The target is a WYL domain-containing protein from Sphingomonadaceae.

Target sequence: MPAVSQSYLALALALESRTPLRCRYGGHERVICPIILGHRGGEEMALVYQVAGDTSGGPLAEPQWKCLRVSQVRDLALADAAWVSGRAHTQLQHCVATVDYDVDPASRYAPRRSLGDLRDAG

Starting nanobody, numbered sequentially along the chain: QVQLVESGGGLVQAGGSLRLSCAASGFTSSIVFGYWYRQAPGKEREWVAAILVLNGSTEYADSVKGRFTISRDNAKNTVYLQMNSLKPEDTAVYYCYVASRGRYWGQGTQVTVSA

All structures and binding effects described here are computed predictions, not measurements.

The first step changes serine 57 to phenylalanine in CDR2, and the variant heavily underperforms the starting design in silico. Ser57 rests against target Ala77 and hydrogen-bonds to the backbone of target Leu78. Phenylalanine lacks the hydroxyl and probably needs too much room, and no reliable binding pose emerges.

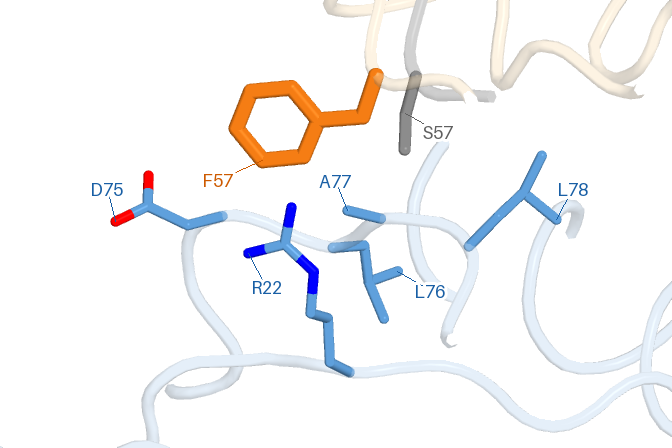
Serine 57 to phenylalanine near target Leu76, Ala77 and Leu78, with the old side chain gray, the new one orange and target residues blue. These views use one predicted model apiece and draw its polar contacts as dashes; the text counts only contacts that most of the models share.

Alanine 99 to arginine, in CDR3, outperforms the start in silico and becomes the running best. Alanine only packs against target Leu13, whereas arginine forms a salt bridge with target Glu16 and a hydrogen bond to the target's Leu118 backbone. These links plausibly outweigh the contacts that binder Phe33 loses with target Ala10 and Ala14.

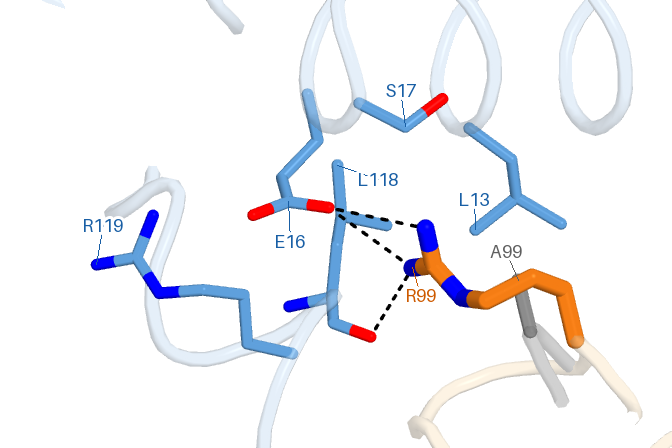
Alanine 99 to arginine, with target Leu13, Glu16 and Leu118.

Next comes arginine 99 to tyrosine, which underperforms the running best by a wide margin in silico. A neutral ring cannot keep the salt bridge to target Glu16, and the complex has no dependable pose. The site seems to favor a long, positive side chain.

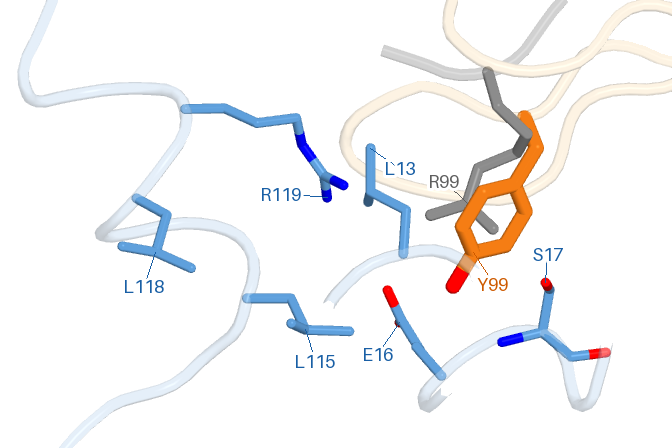
Arginine 99 to tyrosine, with target Leu13, Glu16 and Leu118.

Pairing valine 32 to isoleucine in CDR1 with leucine 52 to lysine in CDR2 underperforms badly in silico. Val32 normally sits on the target's helical Leu9, Ala10 and Leu13, and Leu52 on its Leu76, Ala77 and Leu78. No convincing pose remains. A charge on that greasy patch is a reasonable suspect, but the two effects cannot be separated.

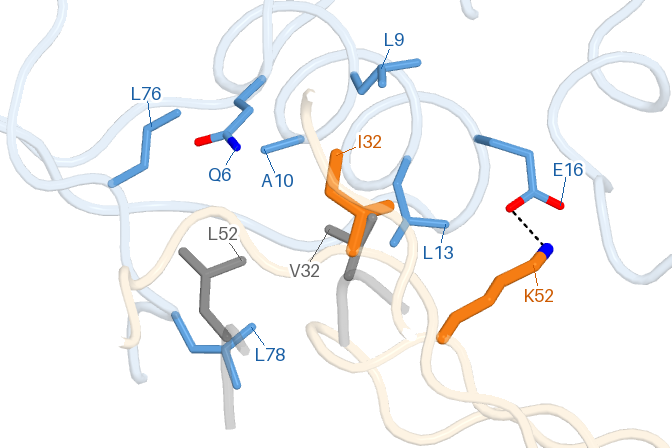
Valine 32 to isoleucine and leucine 52 to lysine, with target Leu9, Leu13, Leu76 and Leu78.

With phenylalanine 33 to valine in CDR1, the design falls far behind in silico. The ring spans target Leu13, Leu21 and Leu78. Valine is hydrophobic too, but probably too short to bridge them, and the pose becomes uncertain.

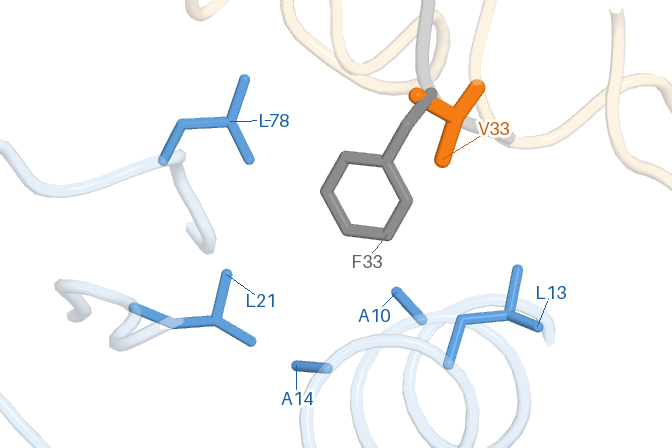
Phenylalanine 33 to valine, with target Leu13, Leu21 and Leu78.

The next step combines arginine 101 to phenylalanine with tyrosine 104 to aspartate, both in CDR3, and it underperforms severely in silico. Beforehand, Arg101 packs against target Leu9, while Tyr104 only grazes target Ala121. Those modest contacts do not explain why the variant lacks a reliable pose, and neither substitution can be blamed individually.

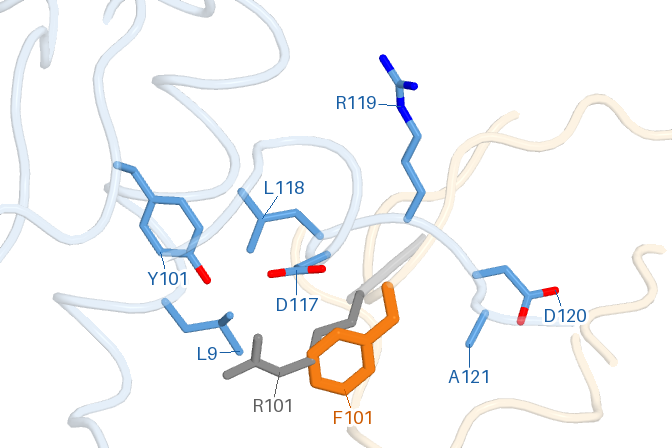
Arginine 101 to phenylalanine, with target Leu9, Leu118 and Arg119.

Phenylalanine 33 to glutamate also underperforms heavily in silico, with no trustworthy pose. It swaps the ring lying among target Leu13, Leu21 and Leu78 for a carboxylate, which is costly to bury. Together with the valine result, this suggests a need for both size and hydrophobicity.

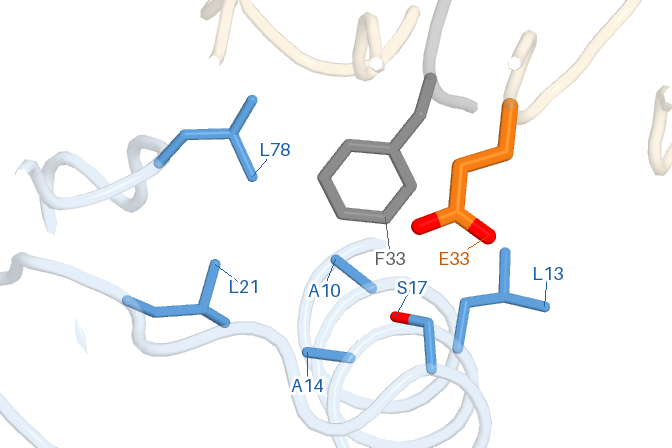
Phenylalanine 33 to glutamate, with target Leu13, Leu21 and Leu78.

Changing alanine 50 to leucine in CDR2 underperforms in silico. Leucine packs against target Leu78, which alanine only brushes, but binder Phe33 loses target Leu21 and binder Leu52 loses target Leu76. Despite some new hydrogen bonds elsewhere, the added bulk appears to unseat useful neighbors.

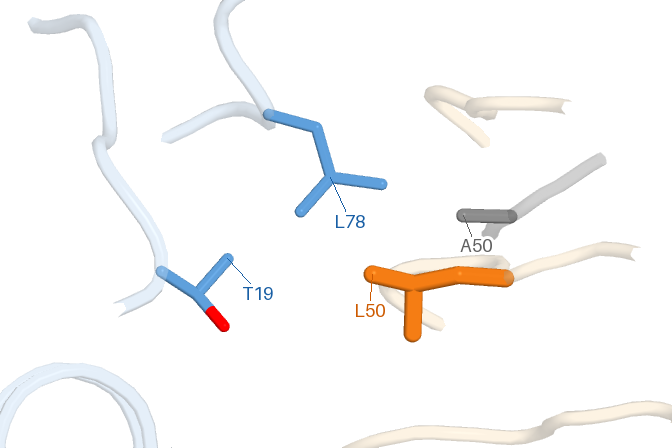
Alanine 50 to leucine, with target Thr19 and Leu78.

Serine 57 to glycine likewise underperforms the running best in silico. The hydrogen bond to the target's Leu78 backbone disappears, and contact with target Ala77 becomes marginal. Binder Leu52 also loses target Leu78, although other residues gain packing. Smallness alone seems insufficient here, and the hydroxyl probably matters.

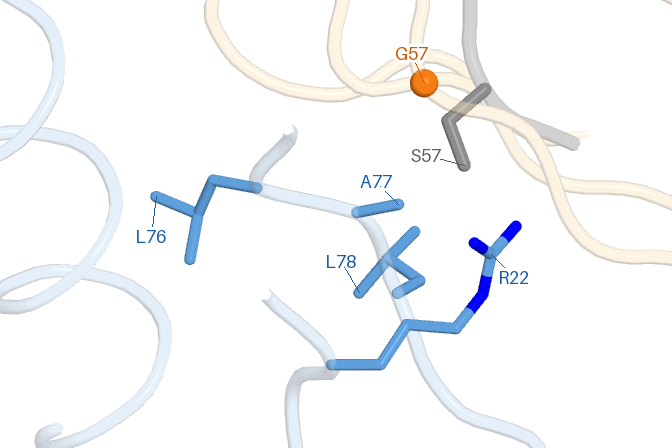
Serine 57 to glycine, with target Leu76, Ala77 and Leu78.

Arginine 101 to tyrosine outperforms in silico and is carried forward. Where arginine packs only on target Leu9, the ring also reaches target Met1 and Leu118, plausibly making better use of this nonpolar surface. Binder Arg103 additionally gains a hydrogen bond to the backbone of target Arg119.

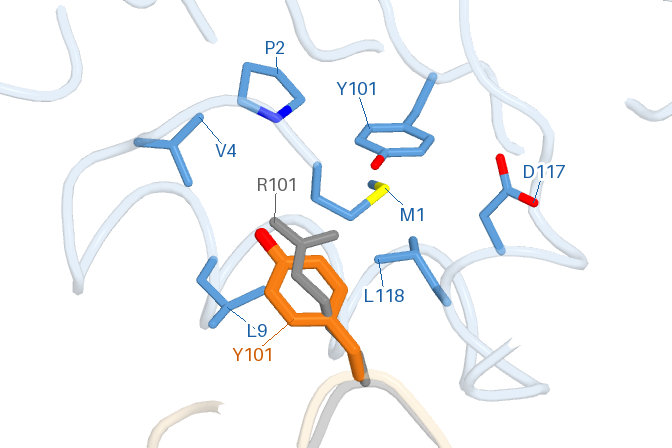
Arginine 101 to tyrosine, with target Met1, Leu9 and Leu118.

Turning arginine 103 to leucine in CDR3 makes the design underperform sharply in silico. Leucine keeps the main-chain hydrogen bond and packing with target Arg119, but loses a further bond to that residue's backbone and the salt bridge with target Asp120. Those polar links apparently matter more than relieving the repulsion between the two arginines.

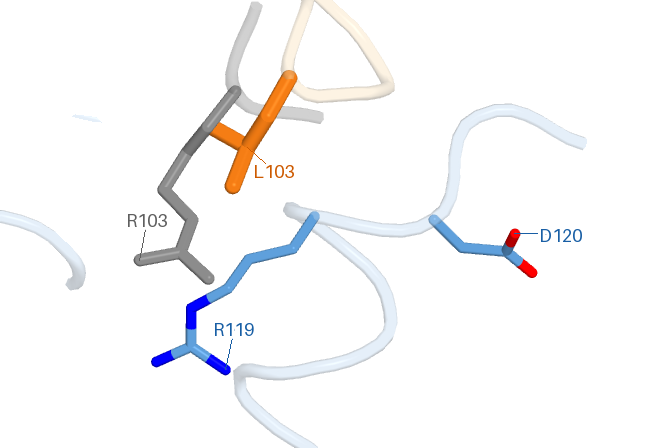
Arginine 103 to leucine, with target Arg119 and Asp120.

Tyrosine 101 to threonine underperforms by a long way in silico. Packing on target Met1, Leu9 and Leu118 gives way to glancing contacts. Binder Arg103 also loses its main-chain pairing with target Arg119 and its salt bridge with target Asp120, so the damage may spread along CDR3.

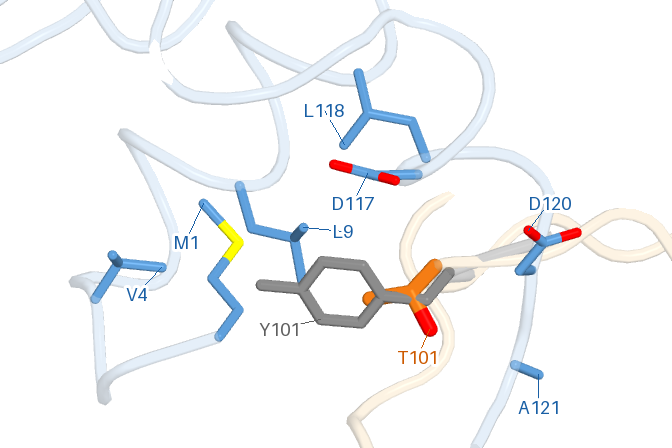
Tyrosine 101 to threonine, with target Met1, Leu9, Leu118 and Asp120.

Together, valine 32 to methionine and tyrosine 101 to valine outperform the running best in silico, and both are kept. Met32 retains target Leu9, Ala10 and Leu13 and extends to target Gln6, which also gains a hydrogen bond from binder Ser30. Val101 trades the ring's contacts for target Ala121. Better coverage of the helix may compensate, though neither substitution is tested alone. Valine is about threonine's size, so a large residue at 101 is not essential in this combination.

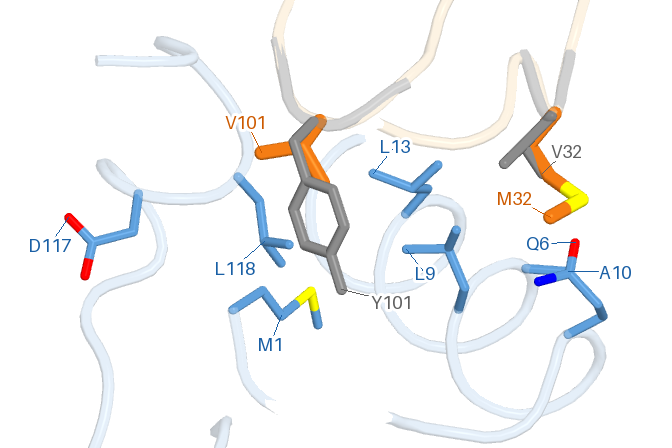
Valine 32 to methionine and tyrosine 101 to valine, with target Gln6, Leu9, Ala10 and Leu13.

Methionine 32 to tyrosine, made alongside serine 100 to phenylalanine in CDR3, underperforms drastically in silico. Met32 lies along the target helix and Ser100 just skims target Leu13 and Leu118, but with the two rings no credible pose is found. Either or both could crowd the interface.

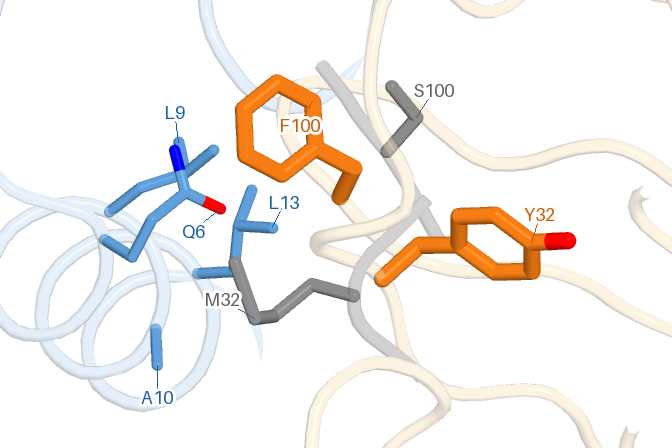
Methionine 32 to tyrosine and serine 100 to phenylalanine, laid onto the earlier design's pose, with target Gln6, Leu9, Ala10 and Leu13.

In CDR2, asparagine 55 to serine outperforms in silico and gives a new running best. Both residues hydrogen-bond to the backbone of target Leu76, so the contacts do not explain the gain. The shorter side chain may simply make that bond more comfortably.

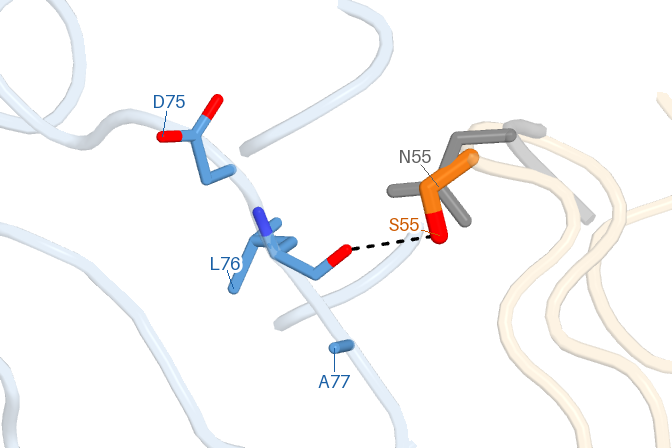
Asparagine 55 to serine, with target Asp75, Leu76 and Ala77.

A step from methionine 32 to tryptophan underperforms greatly in silico and leaves the pose unresolved. Flexible methionine can follow target Gln6, Leu9, Ala10 and Leu13, whereas a broad, rigid indole probably cannot fit against that helix face.

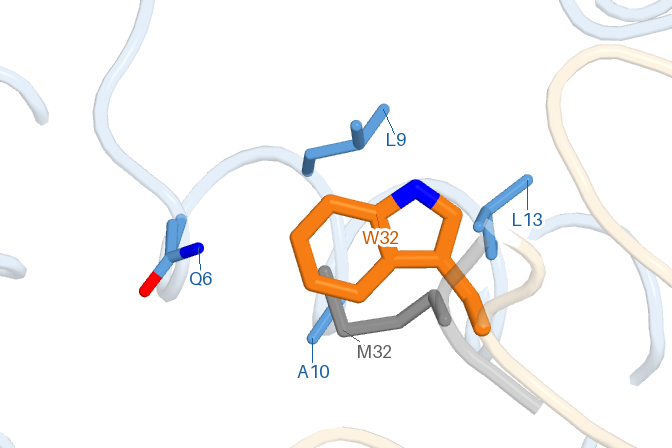
Methionine 32 to tryptophan, with target Gln6, Leu9, Ala10 and Leu13.

Leucine 52 to phenylalanine strongly underperforms in silico. The ring keeps leucine's contacts with target Leu76, Ala77 and Leu78 and adds target Ala10, so lost packing is not the explanation. Its shape may strain the fit.

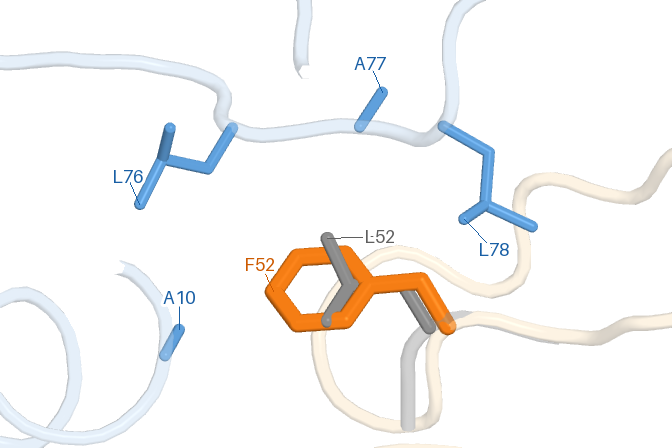
Leucine 52 to phenylalanine, with target Ala10, Leu76, Ala77 and Leu78.

The best design overall carries valine 32 to methionine, asparagine 55 to serine, alanine 99 to arginine and arginine 101 to valine. It far outperforms the start in silico, with a confidently predicted interface.

Final sequence: QVQLVESGGGLVQAGGSLRLSCAASGFTSSIMFGYWYRQAPGKEREWVAAILVLSGSTEYADSVKGRFTISRDNAKNTVYLQMNSLKPEDTAVYYCYVRSVGRYWGQGTQVTVSA

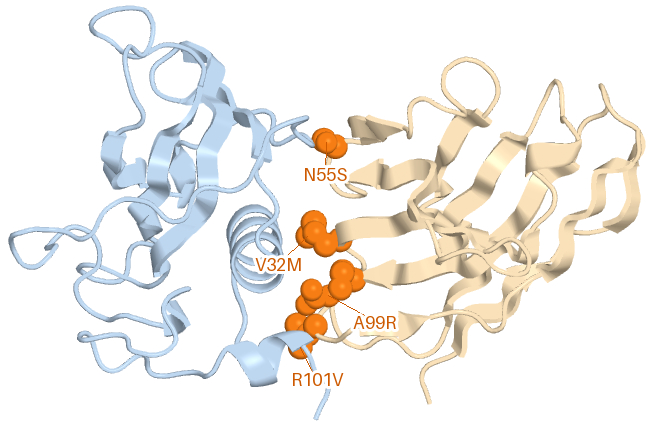
The whole final complex, with the target pale blue, the binder pale orange and side chains that differ from the start as orange spheres.

For this target, the predictions favor a well-fitted hydrophobic center: flexible methionine at binder position 32 along the target's Gln6 to Leu13 helix face, phenylalanine at 33 among its Leu13, Leu21 and Leu78, and leucine at 52 against its Leu76 to Leu78 loop. At the edges, they favor serines at 55 and 57 to bond with that loop's backbone, and arginines at 99 and 103 to pair with target Glu16 and Asp120 and bond to the nearby backbone. Binder position 101 takes tyrosine, or valine alongside Met32, and that valine touches target Met1 in the final model.

The predictions argue against extra bulk at binder positions 50, 52 and 57, tryptophan at 32, a small or charged residue at 33, glycine at 57, threonine at 101, and replacing either Arg99 or Arg103 with an uncharged side chain.